Interviewer: The target is the oxetanocin A resistance protein from Rhodobacterales, or possibly one domain of it: MTDLPTLTADCSRCAALCCVGLTLDKGDLFSFDKPAGTPCPNLSSHLCSCHDQLETIGNRGCVLYDCAGAGQRVTQMRFNGESWRDDPTLLPAMLRDFDRLKPLHERMKQLVEAAALDLPDDLAAERLRLLRKCARLWADTETLAADFDAFLDALAQRSGA

The starting design is a 63-residue minibinder: MTPLEKLLEQVEKIIEANAGNRSAAAILAPVGLHKYLKAHGISPRKNFTKVDEIQMYINELFR

Predicted starting complex, target first:
């Protein structure tokens, strides 16, 4: 697994891509509406100014959201640590890459967790195959999505679901 | 009870059944999410906001 990217979010190395990229809908998880592509009003530089008080101010969705490391990986590997805050022309490309990569990071997190299952040899091999494929791509493909869905279907059958 | 509430209740029951092993519960939640999205015709590739919102509710059960 020496090629697996870090799957833990490190917002200190990220251009706050979720804070600008997410659509927020006022309700149970968020205290206000925000369209995708608009910086969150609580964003100060590249960090949330109210991070320690998110649940108190009605923004528990921000605590619950997990990019699984996609934000810093886009920022550091595709944009050399640069930020749309310093060069606004970067924003569309940064968000495009973040939106494309986040699903792959979510799958990698799920595939890593599946290692704790007692999988038969064919599913254990498929888990590793899917994990390696997700780790080397920057955007999803129809074949990968179909193969991952079939893997989850196979897990559901074994769990008696 | 809404279908989402049923999913979250099922995930919560899995967590409770594995109280000393939250890793086992974390493994089964993605299977439940996958089944929910499929049953409701929600494409994860085309509906990221909805998938993220459901995932936030699931993450709440694990904290």
């Amino acid at each position: 697994m020496t090629d697996l990217p870090t799957l833990t979010a490190d917002c200190s190395r990220c251009a706050a891509l979720c804070c600008v990229g997410l659509t927020l809908d006022k309700g149970d998880l968020f205290s206000f509406d925000k369209p995708a592509g608009t910086p969150c009003p609580n964003l100060s530089s590249h960090l949330c100014s109210c991070h320690d008080q998110l649940e108190t101010i009605g923004n528990r969705g921000c605590v619950l959201y997990d990019c699984a490391g996609a934000g810093q990986r886009v920022t550091q590997m595709r944009f050399n640590g640069e930020s749309w805050r310093d060069d606004p022309t970067l924003l569309p490309a940064m968000l495009r890459d973040f939106d494309r990569l986040k699903p792959l990071h979510e799958r990698m997190k799920q595939l890593v967790e599946a290692a704790a299952l007692d999988l038969p040899d064919d599913l254990a091999a498929e888990r590793l195959r899917l994990l390696r494929k997700c780790a080397r791509l920057w955007a999803d493909t129809e074949t990968l999505a179909a193969d991952f869905d079939a893997f989850l279907d196979a897990l559901a059958q074994r769990s008696g679901a | 009870m809404t279908p989402l509430e049923k999913l979250l209740e099922q995930v919560e029951k899995i967590i409770e059944a594995n109280a000393g092993n939250r890793s086992a519960a974390a493994i089964l939640a993605p299977v439940g999410l996958h089944k929910y999205l499929k049953a409701h015709g929600i494409s994860p590739r085309k509906n990221f906001t909805k998938v993220d919102e459901i995932q936030m509710y699931i993450n709440e059960l694990f904290r």

Where do they meet?

Designer: Binder helix 2 lies against helical target residues, including Q110, E113, A114, L117, D153 and A156. Binder helix 3 covers a largely nonpolar patch formed by target L29, F30, G61, L64 and Y65, bordered by charged residues such as R60 and K102. All the structures and binding effects here are computed predictions, not experimental findings.

Interviewer: In helix 3, binder D52 rests against target Y65 and forms a salt bridge with K102. Is binding preserved in the D52→L variant?

Designer: No, predicted binding is reduced. The variant has no reliable placement on the target, but leucine cannot pair with a lysine's charge, which may explain the loss.

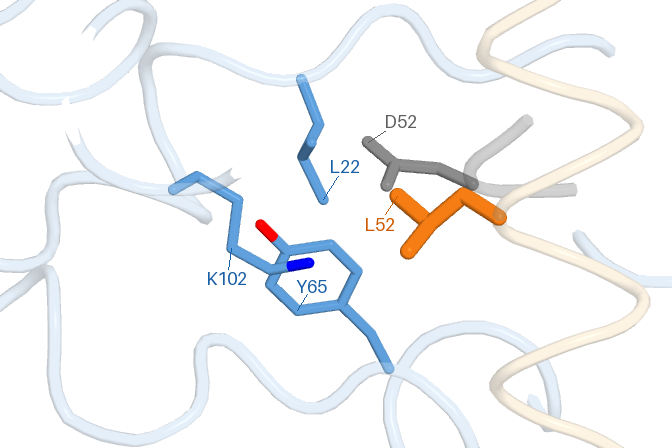
D52→L is laid onto the earlier design's pose, with the old side chain gray, the new one orange, and target L22, Y65 and K102 blue. Here and below, any dashes link polar atoms that lie close in one sampled model; the description keeps to bonds found in a majority of the models.

Interviewer: Binder M56, in the same helix, nestles among target L29, F30, G61, L64 and Y65. Would M56→A be worth keeping?

Designer: No, modelled binding declines. The new contacts are uncertain, though alanine is probably too short to cover that nonpolar patch.

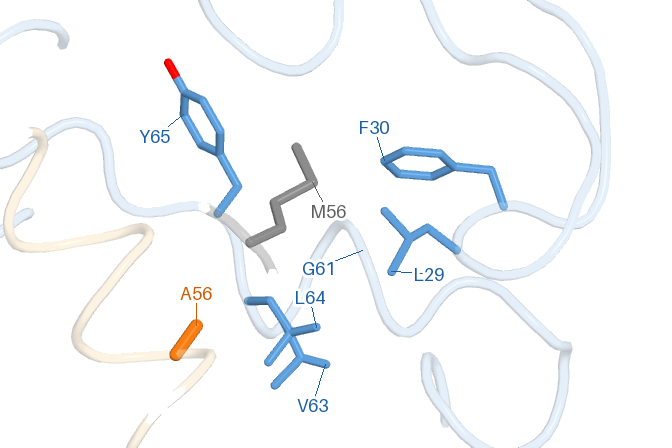
M56→A is overlaid on the earlier pose beside target L29, F30, L64 and Y65.

Interviewer: In binder helix 2, A26 has no steady contact and V31 touches target A156. In helix 3, Y57 hydrogen-bonds to target D28 and leans on L29. Does A26→H/V31→M/Y57→E improve, impair or maintain binding?

Designer: It is predicted to impair it, and no clear pose emerges. Glutamate at 57 might repel target D28, but any of these changes could be responsible.

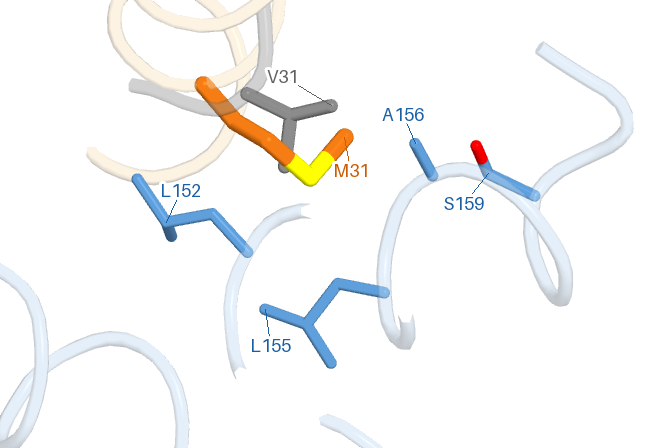
V31→M is overlaid on the earlier pose near target L152, L155, A156 and S159.

Interviewer: Binder Q55, in helix 3, only grazes target E106. Would Q55→K bind better or worse than the running best?

Designer: Worse, by prediction. Lysine near glutamate looks favorable, but there is no dependable pose, and the contacts don't explain the result.

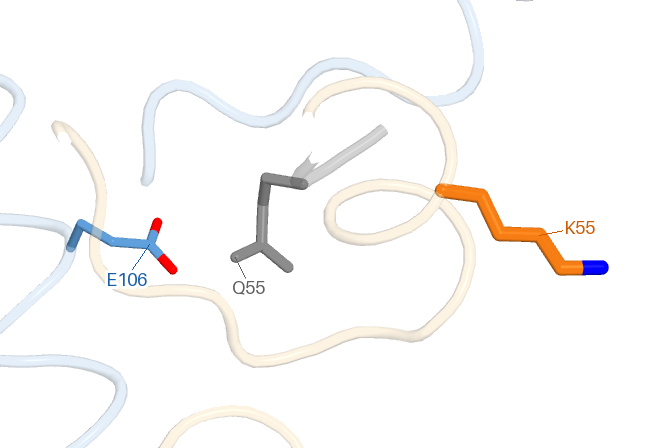
Q55→K is overlaid on the earlier pose next to target E106.

Interviewer: Take binder V31 alone, against target A156. With V31→K, would binding get stronger?

Designer: No, it is expected to weaken. The placement is unresolved, but tucking a charge against a nonpolar surface would plausibly be costly.

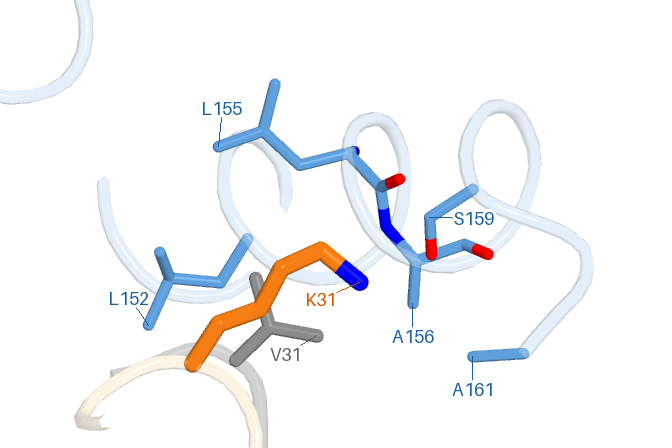
V31→K is overlaid on the earlier pose near target L152, L155 and A156.

Interviewer: In binder helix 2, L28 brushes target S159 and K38 pairs with target D153. In helix 3, E60 pairs with target R60 and touches L64. Does L28→F/K38→E/E60→S preserve binding?

Designer: No, computed binding falls, with no trustworthy pose. Giving up both salt bridges and putting an acid near target D153 could account for it, though the effects can't be separated.

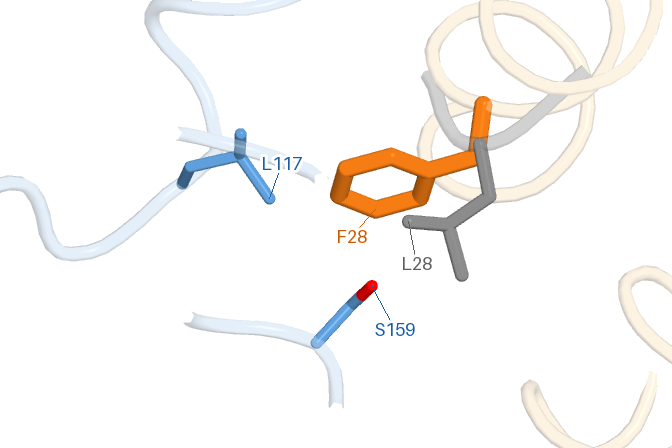
L28→F is overlaid on the earlier pose with target L117 and S159.

Interviewer: Back to binder M56, in the patch around target L29 and L64. Would M56→K be worth adopting?

Designer: No, predicted binding declines, and the binder's position is uncertain. Lysine has the reach that alanine lacks but carries a charge, so this spot seems to need both bulk and nonpolar character.

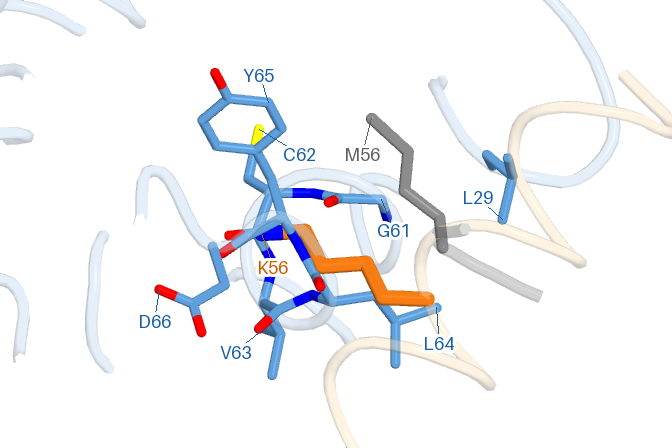
M56→K is overlaid on the earlier pose among target L29, G61, L64 and Y65.

Interviewer: Binder I27, in helix 2, sits against target E113, A114 and L117, while binder K38 and Y57 engage target D153 and D28, respectively. What is your estimate for I27→K/K38→G/Y57→D?

Designer: It likely impairs binding, and the prediction settles on no pose. Possible causes include a charge beside target L117, a helix-loosening glycine in place of a salt bridge, and an acid facing target D28.

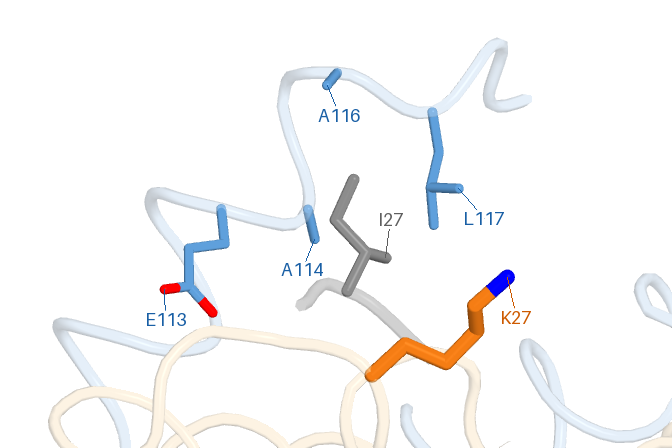
I27→K is overlaid on the earlier pose by target E113, A114, A116 and L117.

Interviewer: Binder E60 bridges to target R60 and lies on L64. Would E60→Y do better or worse than the running best?

Designer: Worse in modelled binding. Its contacts can't be assigned with confidence, but a neutral ring presumably fails to replace the charge pairing.

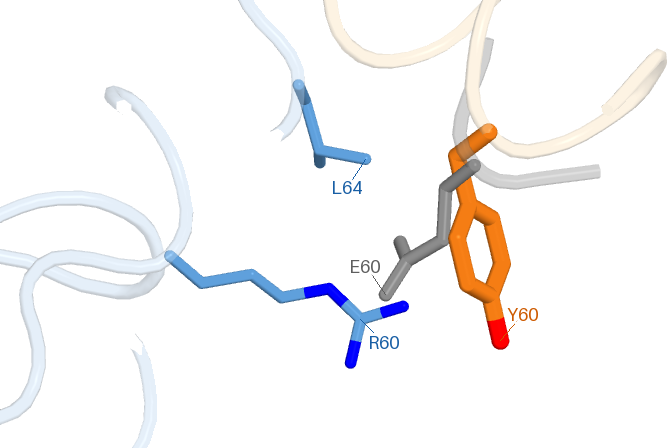
E60→Y is shown with target R60 and L64.

Interviewer: With E60→I at that spot beside target R60 and L64, would binding strengthen?

Designer: No, it is predicted to weaken, again without a firm pose. Isoleucine could suit the target's leucine, but offers its arginine no opposite charge.

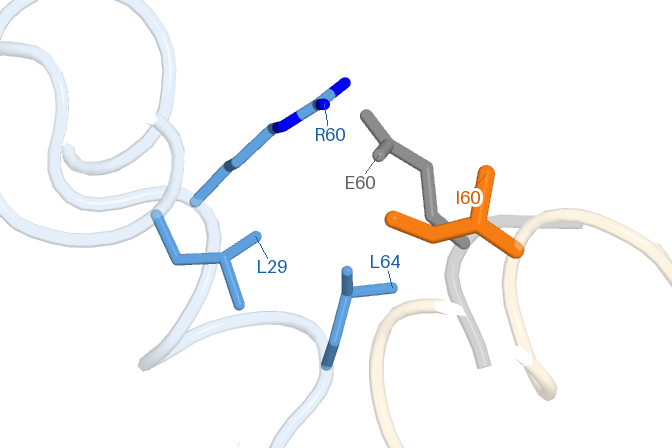
E60→I is shown with target L29, R60 and L64.

Interviewer: Along binder helix 3, E53 touches target L29, N59 hydrogen-bonds to the backbone of target L64, and E60 pairs with target R60. Is binding preserved with E53→W/N59→M/E60→F?

Designer: No, computed binding is reduced, so the starting design remains the running best. The geometry is unclear, but added nonpolar bulk may not repay the loss of a hydrogen bond and a salt bridge.

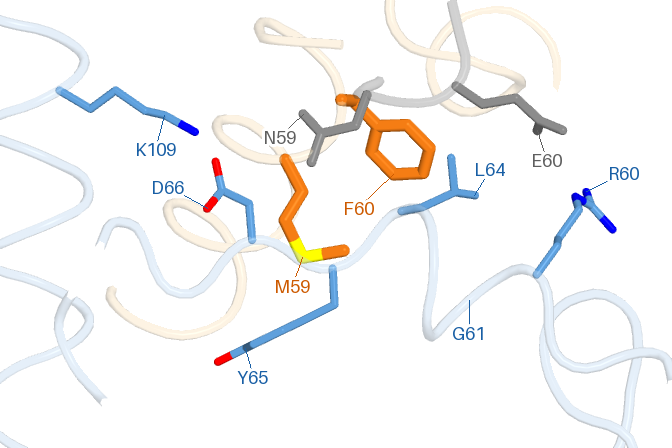
E60→F and N59→M are overlaid on the earlier pose near target R60, L64 and Y65.

Interviewer: Binder P30, within helix 2, contacts target Q110. Would P30→A be worth keeping?

Designer: Yes, predicted binding improves greatly, and this becomes the running best. Alanine still touches target Q110, which binder I27 now reaches too, while binder S23 and A26 settle against target E113. Proline lacks the backbone hydrogen that helical hydrogen bonding needs, so replacing it probably lets this stretch form a more regular helix and fit more closely.

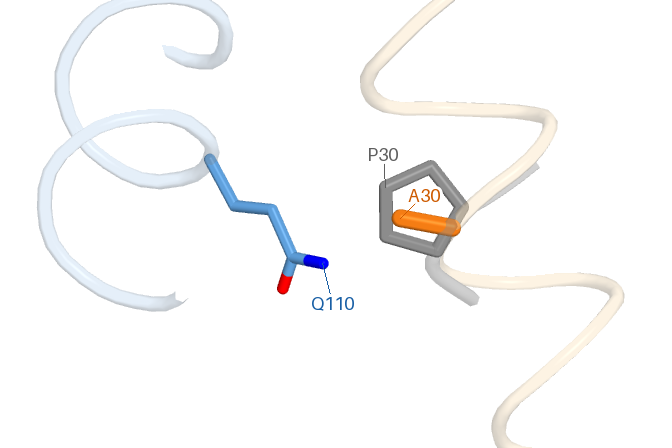
P30→A is shown against target Q110.

Interviewer: With A30 carried forward, binder E60 lies against target R60 and L64 and retains its salt bridge. Does E60→V improve, impair or maintain binding?

Designer: It is expected to impair it. Valine keeps target L64 but loses R60, and binder Y57 no longer presses against target D28. Every replacement at 60 removes the negative charge, which suggests that the charge matters.

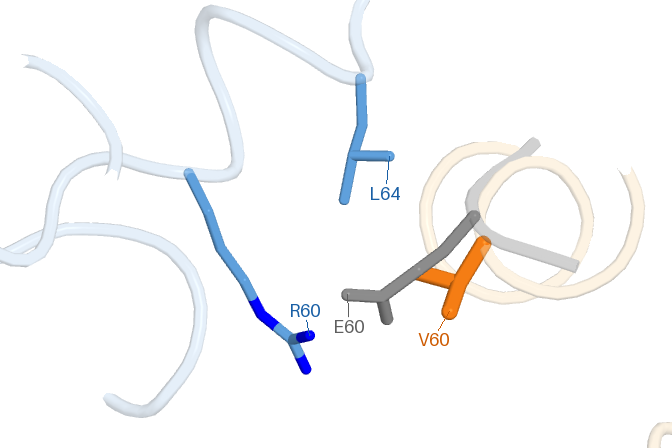
E60→V is shown beside target R60 and L64.

Interviewer: Binder N21, in a loop, skims target A116. Binder K35, in helix 2, touches target A156 and A161, and binder F48, in helix 3, has no consistent partner. Would N21→S/K35→N/F48→K bind better or worse than the running best?

Designer: Better, by prediction, and all three changes carry forward. Binder S21 still skims target A116, N35 only brushes target A156, and K48 gains a salt bridge with target D99. That bridge is a plausible reason, but no variant isolates it.

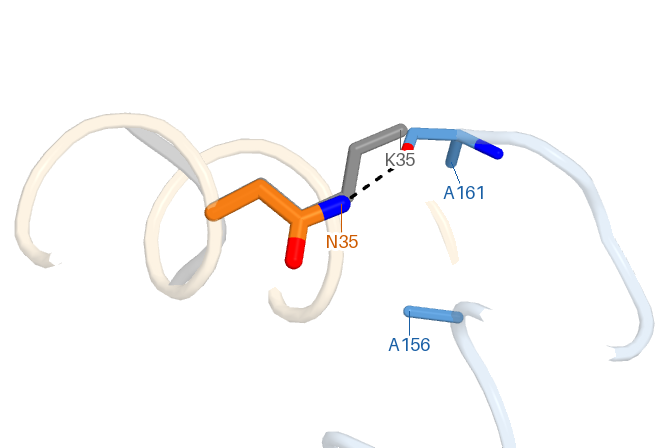
K35→N is shown with target A156 and A161.

Interviewer: Binder A26 now touches target E113, and binder V31 meets target L155 and A156. Binder D52 pairs with target K102, close to the like charge of target E106. Would A26→M/V31→M/D52→E strengthen binding?

Designer: No, modelled binding weakens. Both methionines keep the old partners, and E52 holds target K102 while adding Y65. Binder S23 gains a hydrogen bond to target E113, but binder L28 loses target L117. The longer side chains may shift helix 2, though the contacts give no clear explanation.

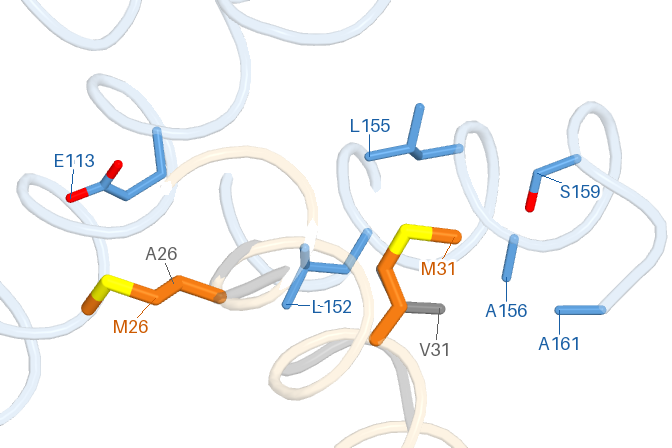
V31→M and A26→M are shown with target E113, L155 and A156.

Interviewer: Binder I27 now fits among target Q110, E113, A114, L117 and L155. Is binding preserved with I27→L?

Designer: No, predicted binding drops sharply. Leucine touches the same residues, while binder L28 loses its contact with target L117. Isoleucine branches closer to the backbone, and that shape may seat the helix better, but the contacts alone don't explain so large a drop.

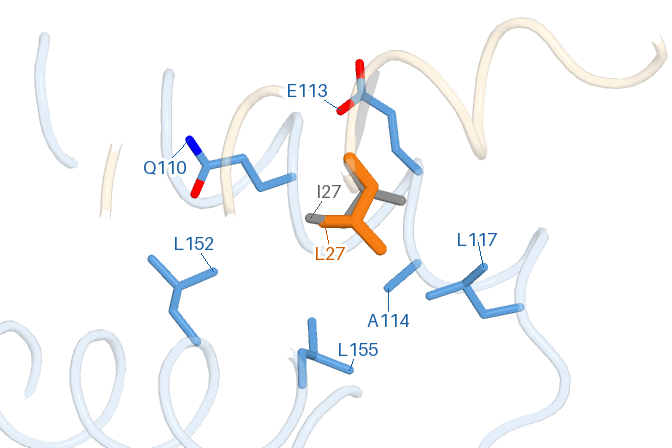
I27→L is shown among target Q110, E113, A114, L117 and L155.

Interviewer: Which design is best overall?

Designer: The one carrying N21→S/P30→A/K35→N/F48→K. Its interface is modelled with confidence, and it is predicted to bind far better than the start. Its sequence is: MTPLEKLLEQVEKIIEANAGSRSAAAILAAVGLHNYLKAHGISPRKNKTKVDEIQMYINELFR

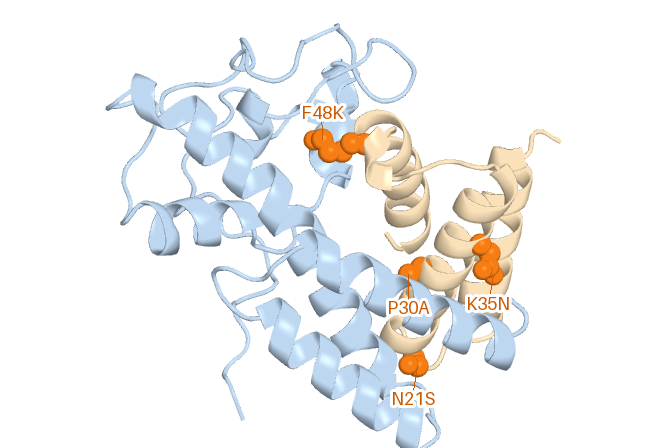
The whole final complex is shown with the target pale blue, the binder pale orange, and side chains that differ from the start as orange spheres.

Interviewer: What does this target want from a binder?

Designer: The predictions favor two helices with closely fitted nonpolar side chains. On binder helix 2, that means isoleucine at 27 against target A114, L117 and L155, alanine at 30, and a compact valine at 31. On helix 3, it means methionine at 56, covering the patch around target L29 and L64.

Around these, they favor acids at binder 52 and 60, facing target K102 and R60. The best design also pairs binder K38, K48 and R63 with target D153, D99 and E55, and hydrogen-bonds through binder H34, Y57 and N59, though none of those is tested alone.

They argue against proline at 30, lysine at 31, 55 or 56, shrinking 56 to alanine, and trading the acids at 52 and 60 for hydrophobic groups. At 27, even leucine is predicted to be a poor substitute.